A tryptophan stands out from a helix of the bacterial protein septicolysin, at one end of a site that continues over small and aliphatic side chains to a group of charged residues and a neighbouring loop. The binder is a helical minibinder of 63 residues. All structures and binding outcomes here are computational estimates, and none has been measured.

Target sequence: MKLAEALVLRSDMKKQLAQLRNRLKRSAIVQEGDQPPENPEILLREVEELLRQYRQLMVRINRTNLESRLPDGRTLTEALAERDVLDLHHSIISDLAAAASERFDRYGRAEIRRLPTVEAAALYRQLDRIARQRRELDTLIQATNWATDLQE

Starting binder: SKTETLRNLLEALKDPEFASLYDAVLTESGTPEEQASYRAKLDAMVRERFGGISYDEMLDRLQ

The two are predicted to dock like this:
């Protein structure tokens, strides 16, 4: 299967585990004299088998990400880390821009005057650059995921 | 469609010139003048290979 298909399968397995968790919770206790809606021992066996398959799939995905490369020579692992860093960087700059735009001096009249230490326009330009880089990198990752066979 | 656009991108990335331009744009390589040139060249190649759509339109279809 393609790496992209394996990523969808991993997501589907997580959803199945969430459904089994809820089914187990509904069958955890009953009123005296009643039966649970489903047999918890059967559900637990299903959970354990699905967790085993999920673990194996995660290992194969991680191996494939480490050993596969983007057209620019980076591994998928490196590209995914860069994408995560771009998301974090964008979040940090976004929070700074919001903080620098607040009017604290109007609400803290008993305090010393407060001034922004950063140029907001520069922060917004940086946010736009980061968002564009993230979009371009993610497109390249998507293309690579579809071009790459899942390894054993 | 997203599937057709992605398939066309996979084919385009087999061209070393296209792949090199894509990476140069992504990494913001070179001087501001060189970056503008790389973006213009990449946009022209995308318009030629993707039925006239721009590079930004290609990215939008793949989001």
């Amino acid at each position: 299967m393609k790496l992209a298909e394996a990523l969808v399968l991993r997501s589907d397995m997580k959803k199945q585990l969430a459904q089994l968790r809820n089914r187990l919770k509904r069958s955890a206790i009953v009123q005296e004299g009643d039966q649970p809606p489903e047999n918890p021992e059967i559900l637990l066996r299903e959970v354990e088998e699905l967790l085993r398959q999920y673990r194996q799939l995660m290992v194969r995905i991680n191996r494939t990400n480490l050993e596969s490369r983007l057209p620019d020579g980076r591994t998928l692992t490196e590209a995914l880390a860069e994408r995560d860093v771009l998301d974090l960087h964008h979040s940090i700059i976004s929070d700074l821009a919001a903080a620098a735009s607040e009017r604290f001096d109007r609400y803290g009249r008993a305090e010393i005057r407060r001034l922004p230490t950063v140029e907001a326009a520069a922060l917004y330009r940086q946010l736009d650059r980061i968002a564009r880089q993230r979009r371009e990198l993610d497109t390249l990752i998507q293309a690579t995921n579809w071009a790459t066979d899942l390894q054993e | 469609s997203k599937t057709e656009t992605l398939r066309n991108l996979l084919e385009a990335l087999k061209d070393p010139e296209f792949a090199s331009l894509y990476d140069a744009v992504l990494t913001e390589s070179g001087t501001p003048e060189e970056q503008a040139s790389y973006r213009a060249k990449l946009d022209a190649m995308v318009r030629e290979r993707f039925g006239g759509i721009s590079y930004d339109e290609m990215l939008d279809r793949l989001q």

At the start, leucines on the binder's helix 1 lie against target Leu140, Ala143, Trp146 and Ala147, while helices 2 and 4 meet around target Glu136. Each round makes substitutions in the parent, the best design up to that point, and is compared with it.

Round 1 tries Thr3Glu, and the ranking stays about the same. Neither side chain at this early position in helix 1 holds a steady contact with the target, so the added charge appears to have nothing to act on. The parent keeps Thr3.

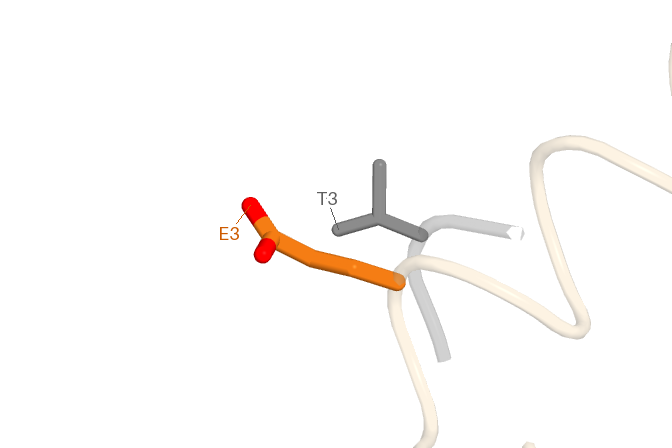
Thr3Glu, with no target residue near enough to draw; close-ups show the old side chain in gray, the new one in orange and target residues in blue. Each close-up shows one of several predicted models, with close polar atoms joined by dashes; some don't hold up in repeat predictions, and the text doesn't count them.

Round 2, Tyr22His in helix 2, is predicted to weaken binding. The tyrosine hydrogen-bonds to the backbone of target Glu136 and rests against that residue and Leu140. The histidine variant cannot be placed reliably, so its contacts are unknown, but a shorter ring plausibly falls short of the backbone and covers less of the leucine. Tyr22 stays.

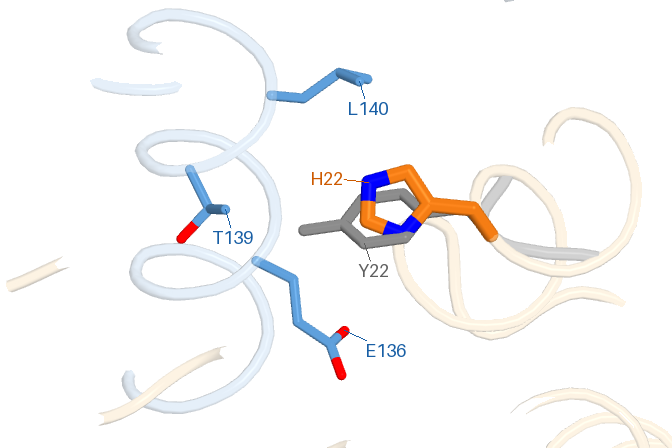
Tyr22His, laid onto the parent's pose, with target Glu136, Thr139 and Leu140.

With Tyr55Phe in round 3, the modelled interaction gets stronger. In helix 4, the tyrosine both leans on target Glu136 and hydrogen-bonds to it; phenylalanine keeps the packing and gives up the bond. The ring seems to be the useful part, perhaps because the hydroxyl's bond does not repay the cost of taking it out of water. Phe55 is carried forward.

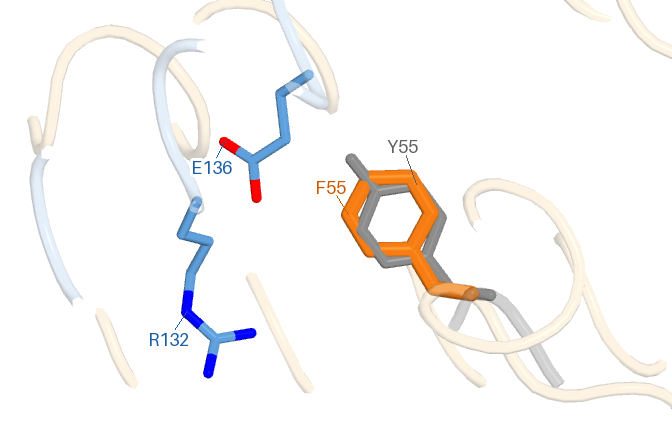
Tyr55Phe beside target Arg132 and Glu136.

Round 4 brings Leu10Ala/Asp23Val, which ranks far better and becomes the parent. In helix 1, Leu10 lies against target Ala143, whereas Ala10 meets Trp146, and binder Arg7 now reaches that tryptophan too. In helix 2, Asp23 sits close to the like charge of target Asp72; valine removes that pairing and fits against both Pro71 and Asp72 in the target's loop. Relief of repulsion and a closer fit for helix 1 are both plausible, but this round cannot divide the credit.

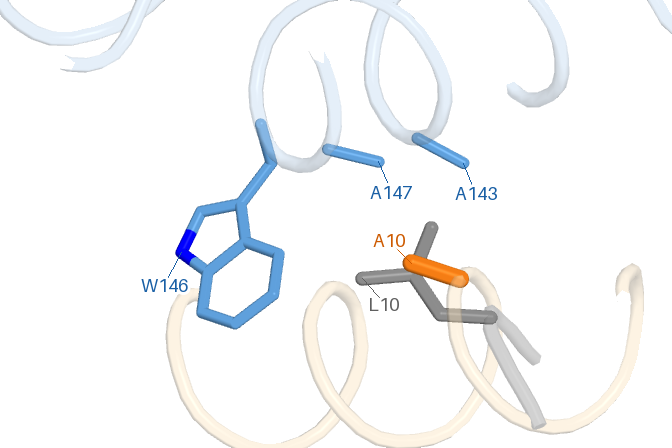
Leu10Ala with target Ala143, Trp146 and Ala147.

Round 5 applies Thr3Glu to the new parent, again with no appreciable change in rank. Threonine and glutamate each only graze target Trp146, apparently too lightly for the difference to matter. The substitution is not kept.

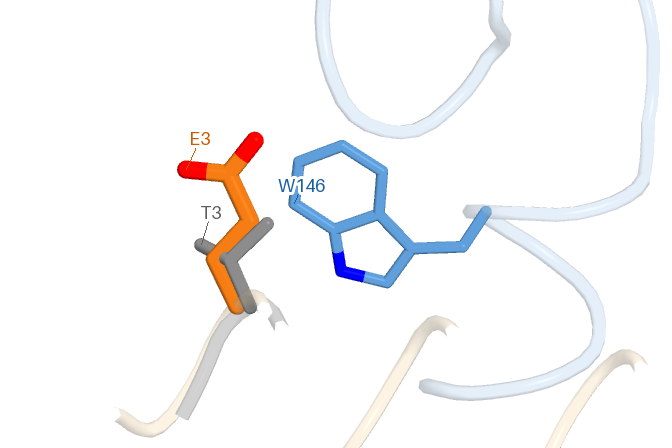
Thr3Glu near target Trp146.

In round 6, Leu62Ala is predicted to strengthen binding. Leu62, at the end of helix 4, hydrogen-bonds to target Gln142 through its backbone, while Ala62 sits against target Thr139 instead. Helix 1 gains contacts as well: Lys2 hydrogen-bonds to target Gln142, and Thr3 settles on target Trp146. The smaller side chain may let both helices seat more closely. Ala62 joins the parent.

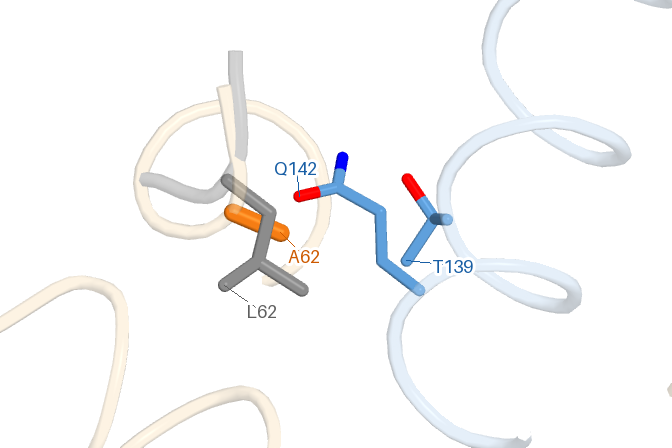
Leu62Ala with target Thr139 and Gln142.

The round 7 variant, Leu9Asn, is expected to be a far weaker binder. Leu9 in helix 1 covers target Ala143, and with asparagine there the model finds no dependable binding arrangement. An alanine's methyl group offers an amide no hydrogen-bond partner, so the loss of a hydrophobic match is the likely cause. Leu9 is retained.

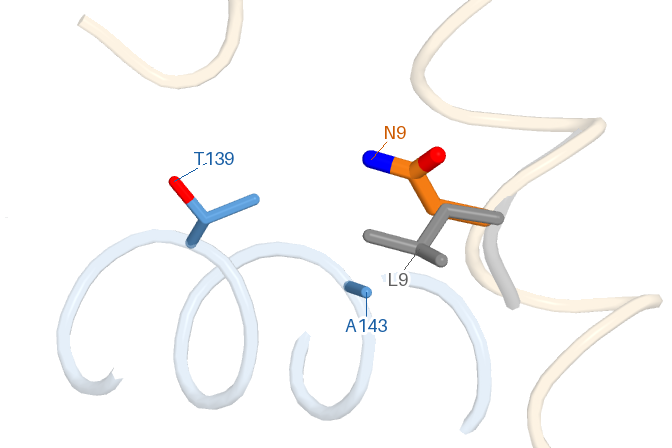
Leu9Asn, overlaid on the parent's pose, with target Thr139 and Ala143.

Glu28Asp, in round 8, ranks about level with the parent. In the loop after helix 2, Glu28 lies against target Arg129. The shorter aspartate forms a salt bridge with target Arg132 and a hydrogen bond to Gln133, which binder Leu26 now also touches. These polar contacts bring no net gain, possibly because water competes well for them, and Glu28 remains.

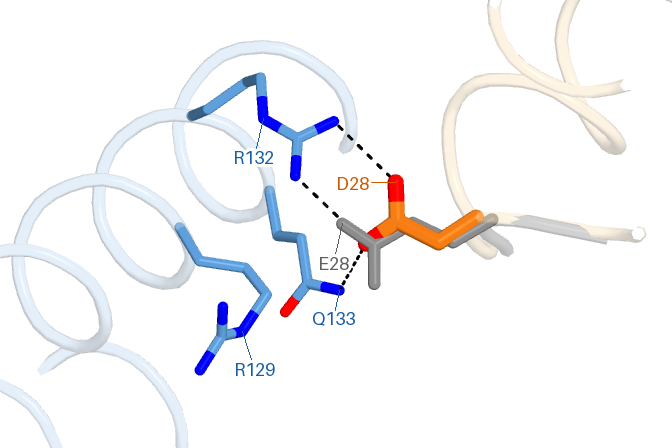
Glu28Asp among target Arg129, Arg132 and Gln133.

Round 9 tests Ala10Leu/Asp60Asn, and the modelled interaction gets weaker. In this parent, Ala10 only brushes target Ala143 and Ala147. Leucine presses on target Trp146 and Ala147, but binder Thr3 and Arg7 both lose their hold on the tryptophan. In helix 4, the salt bridge from Asp60 to target Arg135 dwindles to a glancing contact with neutral asparagine. Crowding, the lost charge or both could be responsible, and neither substitution is kept.

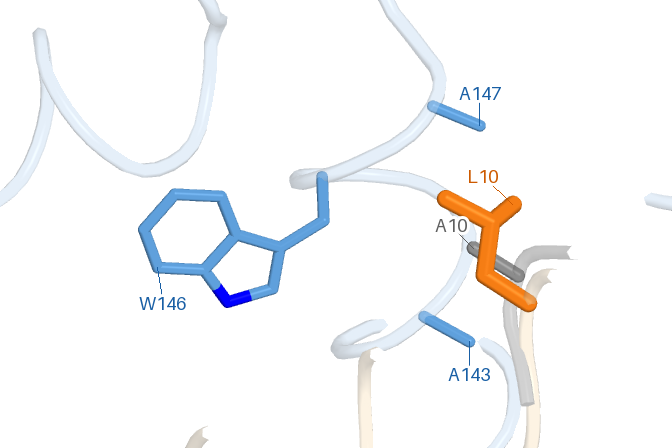
Ala10Leu with target Ala143, Trp146 and Ala147.

Lys2His/Gln63Trp, which alters both ends of the binder in round 10, ranks worse. Histidine preserves the hydrogen bond that Lys2 makes to target Gln142. Gln63 skims target Arg135, whereas the tryptophan finds no lasting partner, and neighbouring Ala62 comes away from target Thr139. A bulky final residue may unsettle the end of helix 4, although losing the lysine's charge could also contribute. The parent is unchanged.

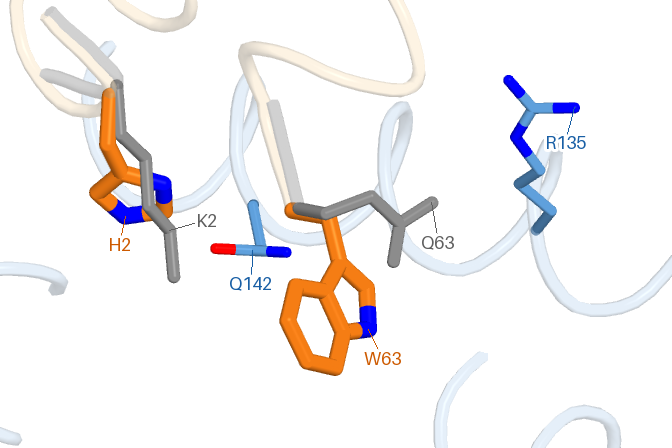
Lys2His/Gln63Trp with target Arg135 and Gln142.

Round 11, Val23Lys/Leu59Tyr, is predicted to weaken binding greatly and is set aside. In the parent, Val23 rests on target Pro71 and Asp72, and Leu59 in helix 4 nestles among target Arg135, Glu136 and Thr139. The variant has no trustworthy pose to compare. Tyrosine may be too large for the leucine's space, but its effect cannot be separated from the lysine's.

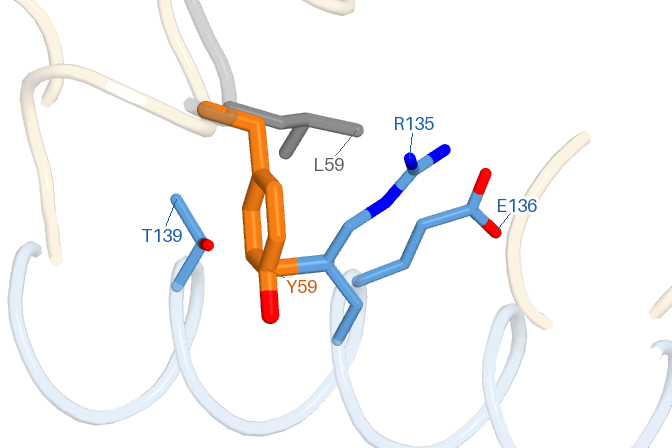
Leu59Tyr with target Arg135, Glu136 and Thr139.

In round 12, Leu9Tyr/Val23Lys ranks far worse. The substitutions replace the side chains that meet target Ala143 and the target's loop at Pro71 and Asp72, and again the binder's placement is uncertain. A large ring with a polar tip could fit poorly over the alanine, though the lysine may share the blame. Leu9 and Val23 stay.

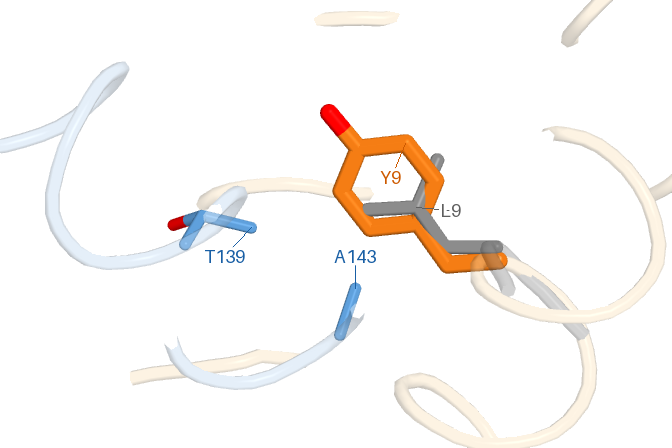
Leu9Tyr with target Thr139 and Ala143.

With Tyr22Ile in round 13, the modelled interaction gets much weaker. Isoleucine still touches target Leu140, but its side chain cannot hydrogen-bond to the Glu136 backbone, and binder Leu26 loses target Leu137. New contacts, from binder Ala10 to target Trp146 and Ala147 and from binder Leu13 to target Pro71, do not compensate. Together with the histidine result, this suggests that the position needs tyrosine's combination of reach, ring and hydroxyl. The parent keeps it.

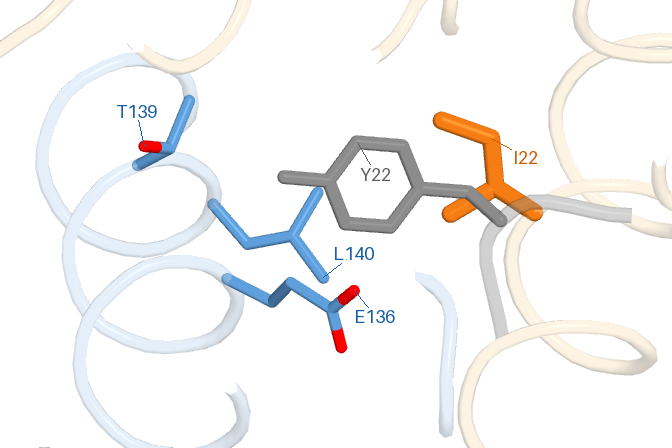
Tyr22Ile with target Glu136, Thr139 and Leu140.

Arg7Tyr, in round 14, is expected to give a weaker binder. Arg7 in helix 1 lies against target Trp146, while tyrosine makes no persistent target contact; a new contact between binder Leu9 and target Thr139 does not make up the difference. Arginine's long, flexible, positively charged side chain suits an indole face, which a stiffer ring may be unable to reach from here. Arg7 is retained.

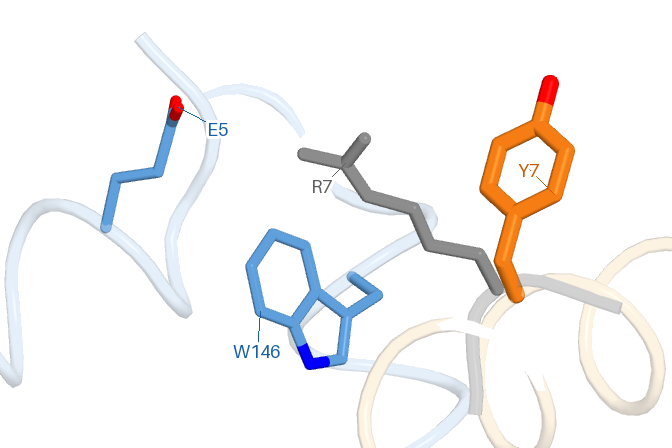
Arg7Tyr with target Glu5 and Trp146.

Round 15 makes Val23Lys alone, and it ranks worse. Lysine still touches target Asp72 but forms no salt bridge, and it loses target Pro71, which binder Leu13 picks up. Compact nonpolar packing therefore seems to suit this loop better than an opposite charge, and Val23 stays. The drop is smaller than in rounds 11 and 12, implying that Leu59Tyr and Leu9Tyr each add harm of their own.

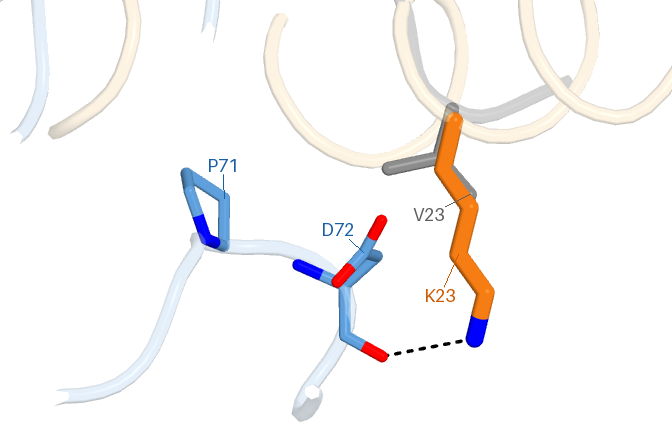
Val23Lys beside target Pro71 and Asp72.

In round 16, Lys2Arg/Leu6Ser is predicted to weaken binding sharply. Lys2 hydrogen-bonds to target Gln142, and Leu6 fits against target Gln142 and Trp146. Neither replacement keeps a steady contact, and the binder shifts on the target. Exchanging leucine for small, polar serine probably removes an anchor of helix 1, but neither substitution is tested alone. Both are dropped.

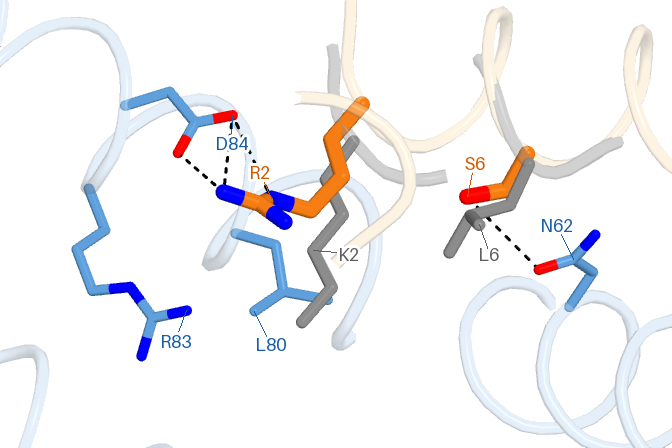
Lys2Arg/Leu6Ser, with the parent laid onto the new pose, near target Asn62, Leu80, Arg83 and Asp84.

The best design overall is the parent from round 6, which carries Leu10Ala/Asp23Val/Tyr55Phe/Leu62Ala. It ranks far better than the start, and its interface is predicted with confidence.

Final binder: SKTETLRNLAEALKDPEFASLYVAVLTESGTPEEQASYRAKLDAMVRERFGGISFDEMLDRAQ

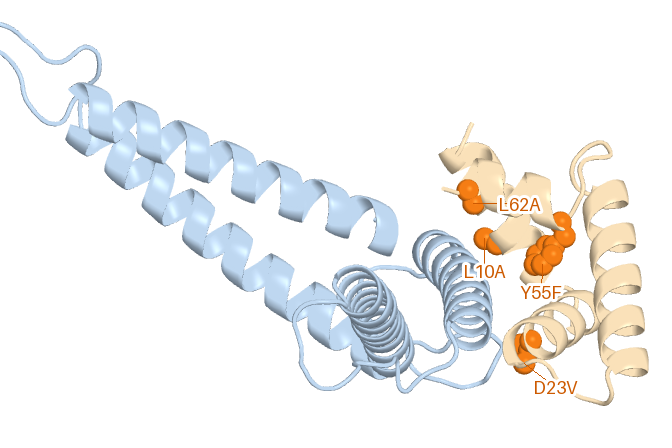
The final complex, with the target in pale blue, the binder in pale orange and the side chains that differ from the start as orange spheres.

Against this target, the predictions favor a helix 1 that lays Leu6, Leu9 and Leu13 over target Trp146, Ala143 and Leu140, with binder Arg7 alongside the tryptophan and Lys2 reaching target Gln142. In helix 2, they favor tyrosine at 22, bonded to the target's Glu136 backbone, and a compact nonpolar residue at 23 against target Pro71 and Asp72. Helix 4 ranks best with phenylalanine at 55 and leucine at 59 around target Glu136, and alanine at 62. The best model also has salt bridges from binder Arg39 to target Glu136 and from binder Asp60 to target Arg135, though neither is tested in isolation. Alanine looks preferable to leucine at binder position 10, on the evidence of paired substitutions only, while positions 3 and 28 tolerate the acidic replacements tried.

On the binder, the predictions argue against polar or bulky replacements for the leucines at 6, 9 and 59, shorter side chains at 22, tyrosine at 7, lysine and probably aspartate at 23, and possibly a large ring at 63. An extra hydrogen bond or salt bridge is not by itself a reason to expect stronger binding.